# Nanobody substitutions against a lipoate–protein ligase

Target, lipoate–protein ligase from Bacteria candidate phyla: MQRAIYKVPDGKLIKILLEEEGGSISSIQITGDFFIYPEENIEQLEHALRGCTREEKALTERLEKFQHESPTEFFGLDIPSLVHTILLAQ

Starting nanobody, numbered sequentially along the chain: QVQLVESGGGLVQPGGSLRLSCVASGFTISDSVMNWFRQAPGKEREFVAGVGWLDRSTYYADSVKGRFTVSRDDAKNTVYLQMNSLKPEDTGVYYCKRFNQETRESLWGQGTQVTVSS

All structures and outcomes here come from computation, not from measured binding.

## Ser57Glu

Ser57Glu ranked lower than the starting design. Ser57, in CDR2, had only grazed the target. Glutamate formed a salt bridge with target Lys12, but binder Asp55 lost its own with target Lys7, and neighbouring loop contacts disappeared, which may have outweighed the gain.

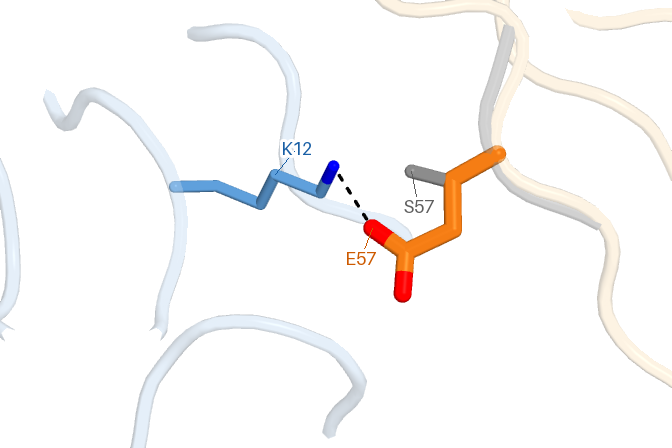
Ser57Glu near target Lys12, with the old binder laid onto the new pose (old side chain gray, new orange, target residues blue). In every panel, a dashed line is a polar contact in that particular model; the text goes by what most predictions agree on, which may be fewer bonds.

## Trp53Lys

Trp53Lys scored about level with the start and was not kept. At this CDR2 position, a backbone hydrogen bond to target Asp33 gave way to packing against it, without a salt bridge. Binder Asp55 switched from target Lys7 to Lys12, so gains and losses perhaps cancelled.

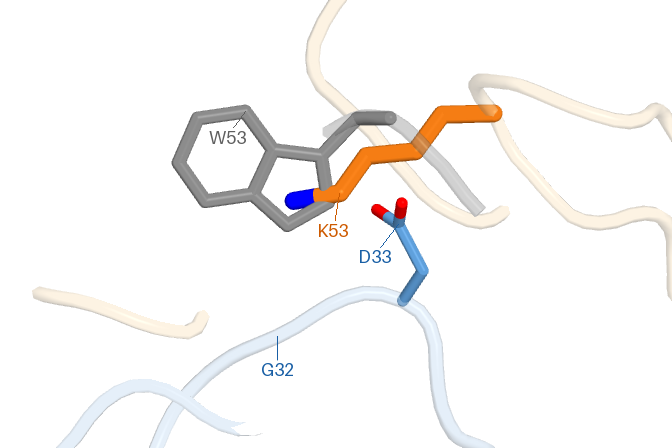
Trp53Lys beside target Gly32 and Asp33.

## Val33Ile/Phe99Ser

Val33Ile/Phe99Ser came out far ahead in the prediction and became the best design so far. In CDR1, valine had hardly reached the target, whereas the larger isoleucine rested against target Asp33. In CDR3, serine hydrogen-bonded to target Glu39, plausibly suiting a carboxylate better than phenylalanine's ring had. Binder Asp55 and Ser57 also engaged target Lys12. Neither substitution could be credited alone.

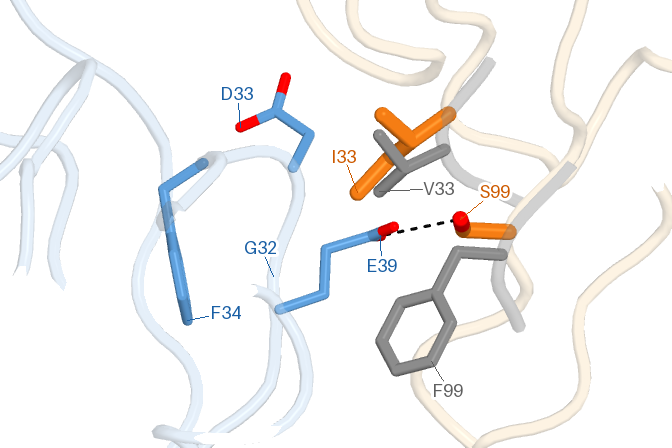
Val33Ile/Phe99Ser with target Gly32, Asp33, Phe34 and Glu39.

## Ser57Glu with Ile33 and Ser99 in place

Ser57Glu ranked far below the new best design. Ser57 had been hydrogen-bonding to target Lys12, including through the backbone, and with glutamate no reliable complex was modelled. A short polar side chain seemed to suit this spot better than a long, oppositely charged partner for the lysine.

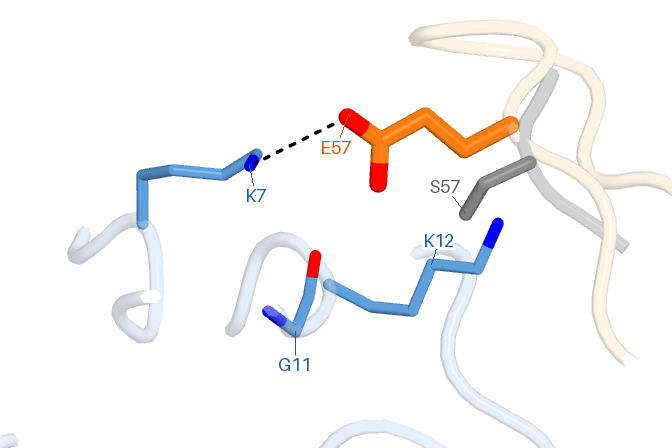
Ser57Glu near target Lys7, Gly11 and Lys12.

## Trp53Leu/Ser57Gln

Trp53Leu/Ser57Gln was predicted to impair binding severely. It replaced both the ring lying against target Asp33 and the serine bonded to target Lys12. The binder could not be placed with confidence, and either change might have been responsible.

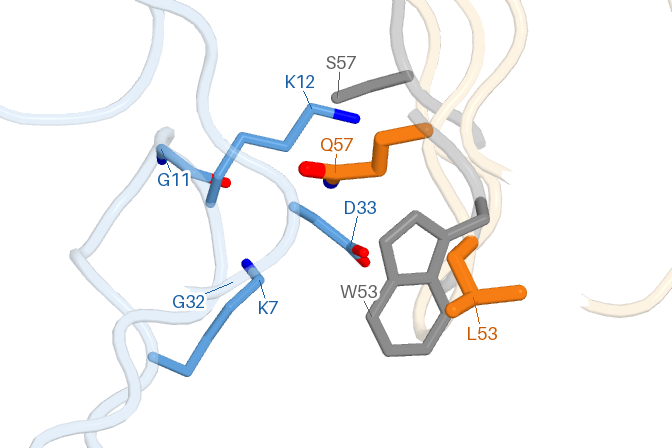
Trp53Leu/Ser57Gln with target Lys7, Lys12, Gly32 and Asp33.

## Ile33Leu/Leu54Ile

Ile33Leu/Leu54Ile scored below the best design so far. Binder residue 33 moved from target Asp33 to Phe35. In CDR2, Ile54 kept leucine's contacts with target Leu13 and Asp33 and added Gly32, but binder Trp53 stopped resting on Asp33. Shifting the side-chain branches may have loosened the fit around that aspartate.

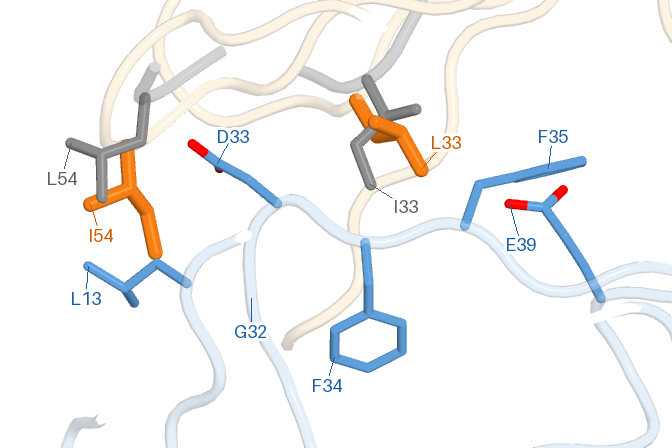
Ile33Leu/Leu54Ile with target Leu13, Gly32, Asp33 and Phe35.

## Asp55Glu/Arg104Lys

Asp55Glu/Arg104Lys fell far behind in the prediction. Asp55 had formed salt bridges with target Lys7 and Lys12. Arg104, in CDR3, had bonded to the backbone of target Ile30, lain against Ile42 and paired with Glu46. No dependable pose emerged although both charges were preserved, suggesting that geometry mattered at one or both sites.

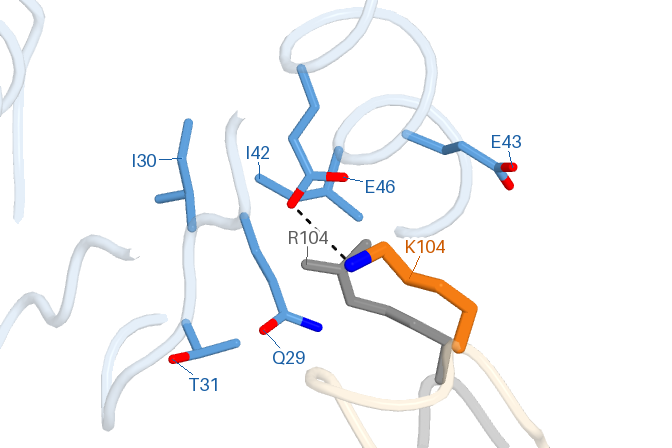
Arg104Lys with target Ile30, Ile42 and Glu46.

## Arg56Gly

Arg56Gly ranked higher and was carried forward as the best design so far. This CDR2 arginine had only brushed target Lys12, and glycine made no lasting contact. Binder Asp55 even lost its salt bridges, so the contacts did not explain the gain. Removing a positive charge near the target's lysines, or letting the loop turn more easily, may have helped.

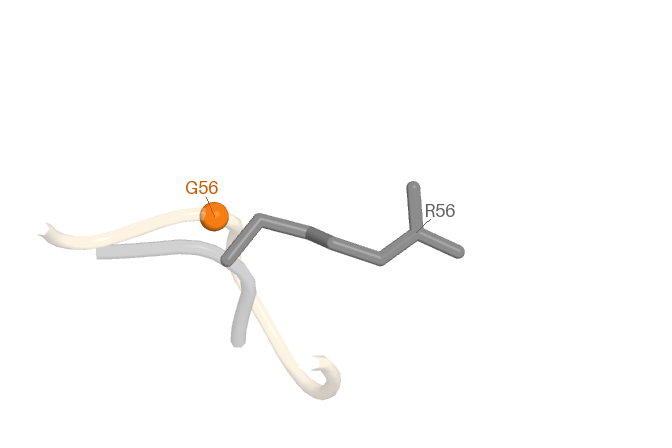
Arg56Gly, with no target residue close enough to be drawn.

## Ser99Gly/Arg104Ile

Ser99Gly/Arg104Ile scored far below the Gly56 design and yielded no trustworthy complex. Glycine lacked the hydroxyl that had bonded to target Glu39, and isoleucine could not replace arginine's polar links to target Ile30 and Glu46. Either loss could have unsettled CDR3.

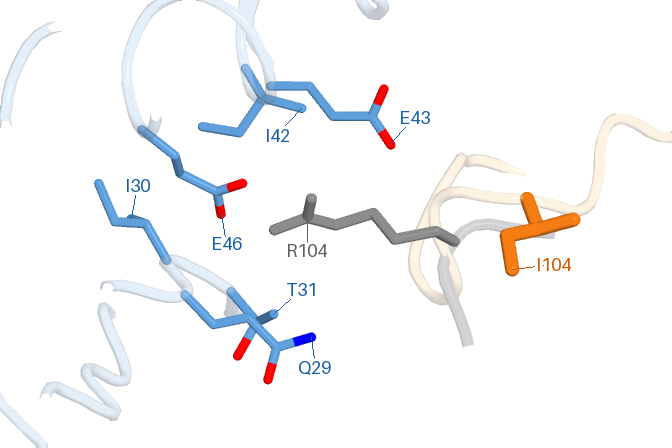
Arg104Ile near target Ile30, Ile42 and Glu46, with the variant laid onto the earlier design's pose.

## Gly52Asp/Gln101Leu

For Gly52Asp/Gln101Leu, predicted binding dropped sharply, and the pose became uncertain. Gln101, in CDR3, had nestled against target Thr31, Gly32 and Phe34, hydrogen-bonding to the backbone of the latter two, which a leucine side chain cannot do. Gly52, in CDR2, had sat near target Asp33, where an added acid might also have been repelled.

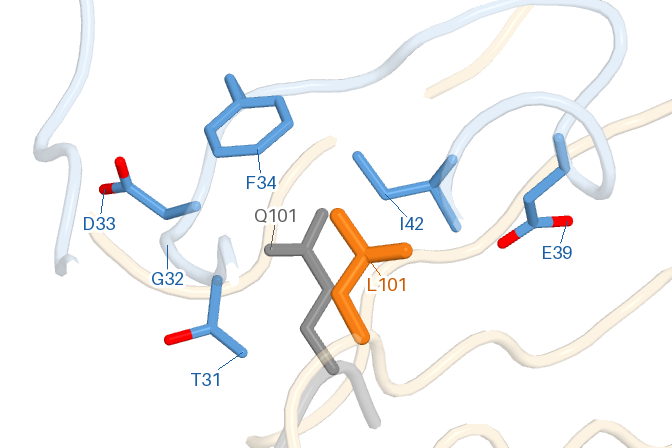
Gln101Leu with target Thr31, Gly32 and Phe34.

## Ile33Phe/Glu102Asp

Ile33Phe/Glu102Asp ranked much lower. Like leucine earlier, phenylalanine met target Phe35 instead of Asp33. In CDR3, the shorter Asp102 kept the salt bridge to target Lys15 but traded a hydrogen bond with Thr31 for one with the Gly32 backbone. Binder Ser57 lost its bonds to target Lys12, hinting at a wider shift.

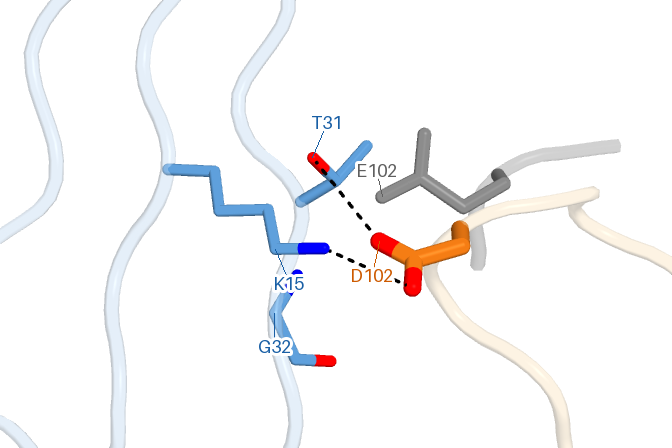
Glu102Asp with target Lys15, Thr31 and Gly32.

## Leu54Ile/Lys97His

Leu54Ile/Lys97His came out far behind in the prediction. Ile54 no longer reached target Lys7, and binder Trp53 came away from target Gly32 and Asp33. In CDR3, histidine touched target Phe35 and replaced lysine's salt bridge to Glu39 with a hydrogen bond. Being mostly neutral, it probably complemented that acid less well, though its share of the drop was unclear.

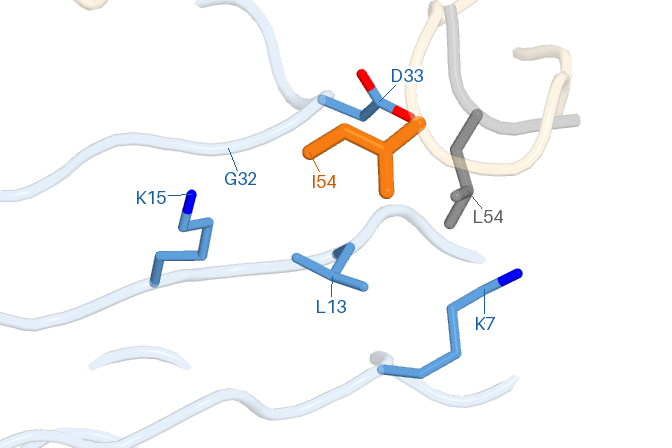
Leu54Ile with target Lys7, Leu13, Gly32 and Asp33.

## Asn35Asp

Asn35Asp was predicted to impair binding greatly, and no convincing pose was found. Binder Asn35, at the end of CDR1, had lain against target Phe35, close to Glu39. Aspartate has almost the same shape, so the likely problem was a negative charge beside an aromatic ring and another acid.

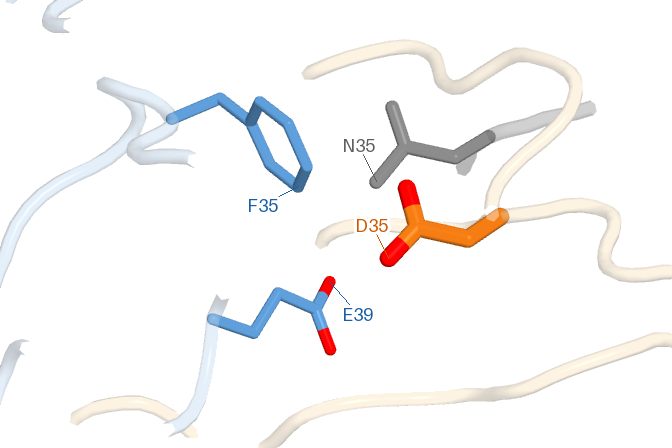
Asn35Asp beside target Phe35 and Glu39.

## Tyr59Phe

Tyr59Phe scored far below the best design so far. This CDR2 ring still contacted target Lys12, Phe35 and Phe75, although binder Trp53 and Gln101 lost their packing with target Gly32. Only a hydroxyl had been removed, and the contacts did not readily explain so large a drop.

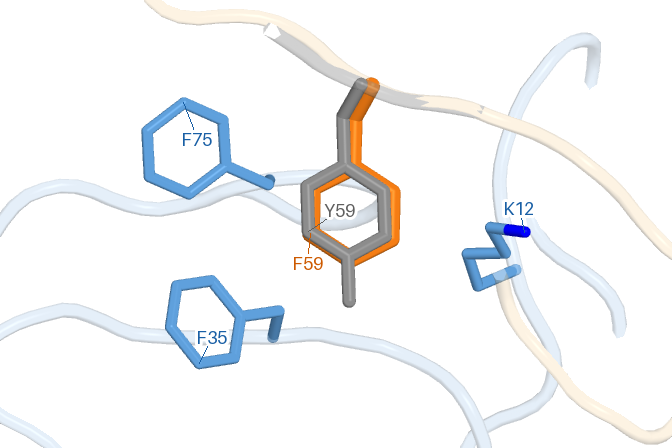
Tyr59Phe with target Lys12, Phe35 and Phe75.

## Leu54Val

With Leu54Val, the design ranked far lower. Valine retained the packing and backbone hydrogen bond with target Asp33 but lost Lys7 and Leu13. It was probably too short to cover the nonpolar surface that leucine had reached.

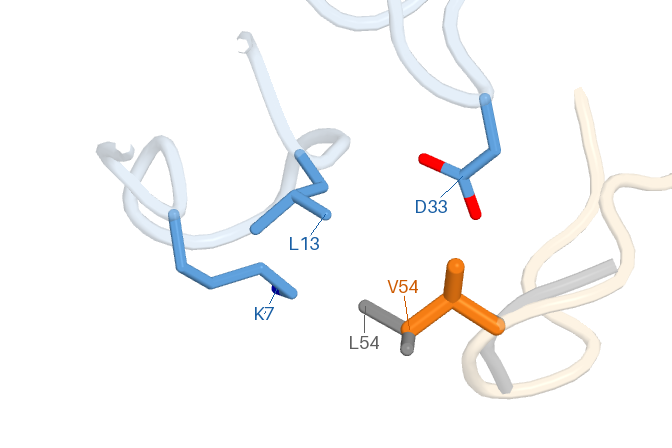
Leu54Val with target Lys7, Leu13 and Asp33.

## Asp55Gln

Asp55Gln finished far behind in the prediction, without a credible pose. By then, Asp55's only notable interaction was an unfavorable closeness to target Asp33, so the contacts did not account for this. The short acid may have shaped the CDR2 turn or suited the nearby target lysines.

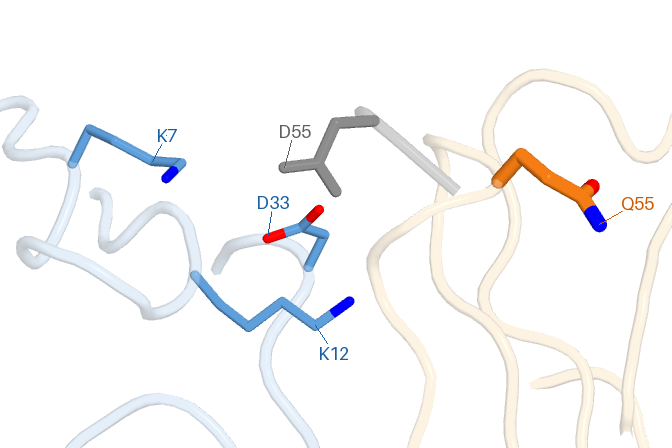
Asp55Gln near target Lys7, Lys12 and Asp33, with the variant laid onto the earlier design's pose.

## Tyr59Asp

Tyr59Asp ranked lower, though by less than Tyr59Phe had. Aspartate formed a salt bridge with target Lys12 and still touched Phe75, but lost Phe35. The charge pair may have partly offset the missing ring. Taken together, the two variants suggested that aromatic packing alone did not explain tyrosine's advantage.

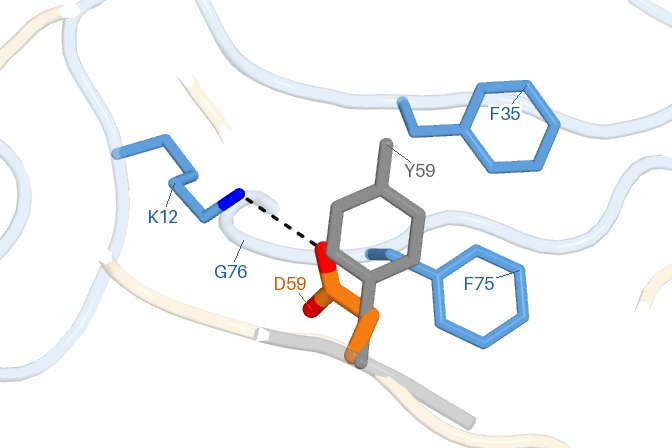
Tyr59Asp with target Lys12, Phe35 and Phe75.

## Leu54Ile/Ser57Asp

Leu54Ile/Ser57Asp scored far lower. Ile54 was left touching only target Asp33, without the backbone hydrogen bond. Asp57 leaned on target Lys12 but neither kept serine's hydrogen bonds nor formed a salt bridge. Binder Trp53 and Gln101 also lost contacts with target Gly32, so the disturbance apparently spread beyond CDR2.

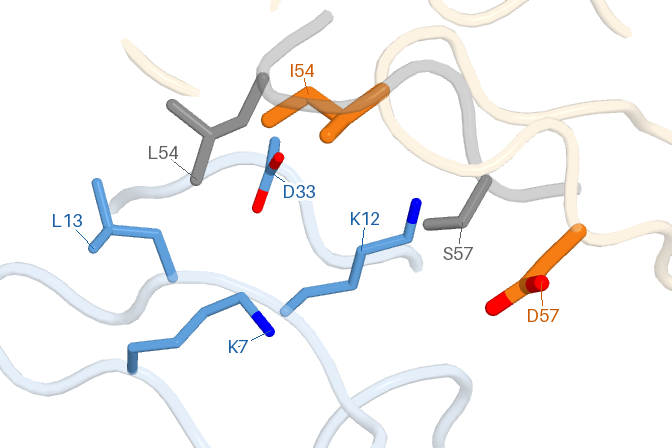
Leu54Ile/Ser57Asp with target Lys7, Lys12, Leu13 and Asp33.

## Leu54Trp/Ser99Tyr

Leu54Trp/Ser99Tyr was predicted to weaken binding considerably. Trp54 kept target Leu13 and Asp33 but lost Lys7, while Tyr99 rested against target Glu39 without serine's hydrogen bond. Binder Gln101 came away from target Phe34, suggesting that one or both bulky rings displaced the loops.

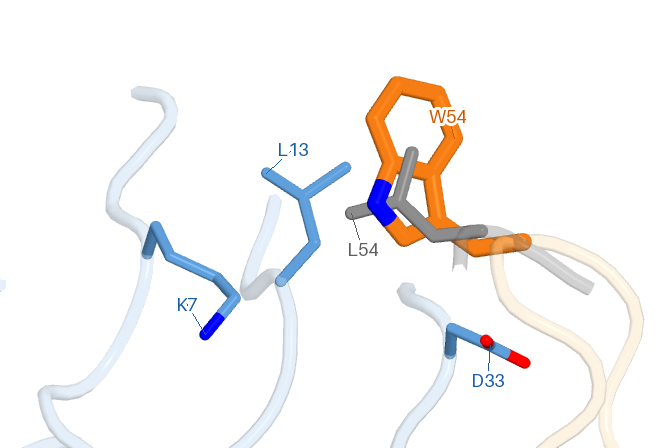
Leu54Trp with target Lys7, Leu13 and Asp33.

## The resulting nanobody

The best design overall carried Val33Ile/Arg56Gly/Phe99Ser. It ranked far above the start, with a confidently predicted interface.

Final sequence: QVQLVESGGGLVQPGGSLRLSCVASGFTISDSIMNWFRQAPGKEREFVAGVGWLDGSTYYADSVKGRFTVSRDDAKNTVYLQMNSLKPEDTGVYYCKRSNQETRESLWGQGTQVTVSS

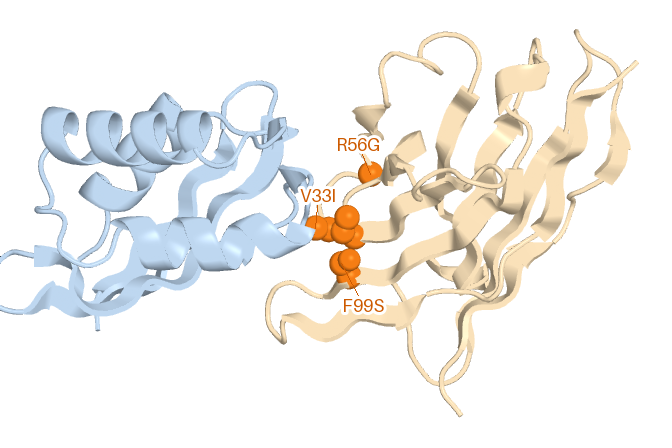
The final complex, with the target pale blue, the binder pale orange and side chains that differ from the start as orange spheres.

## What the predictions favor against this target

The modelled interface centred on the target's Thr31–Phe35 stretch. The predictions favored covering target Asp33 with binder Ile33, Trp53 and Leu54, the leucine also reaching target Lys7 and Leu13. Binder Gln101 supplied an amide suited to the exposed backbone there. Target Phe35, Tyr37 and Phe75 were met by aromatic binder residues (Phe37, Phe47 and Tyr59), with neutral Asn35 alongside.

Around this core, the favored binder offered Lys97 and a small Ser99 to target Glu39, Arg104 to Glu46, and Glu102 to Lys15. Near target Lys12, it kept a short polar Ser57, with Gly56 and Asp55 in the adjoining turn. Support for individual residues at 33, 97, 99, 101, 102 and 104 was less direct, since they were only changed in pairs.

The predictions argued against acids at binder positions 35, 57 and 59, shortening Leu54, replacing Asp55 with glutamine, and removing Tyr59's hydroxyl. Neither an extra salt bridge nor a conservative substitution was enough to ensure a better prediction.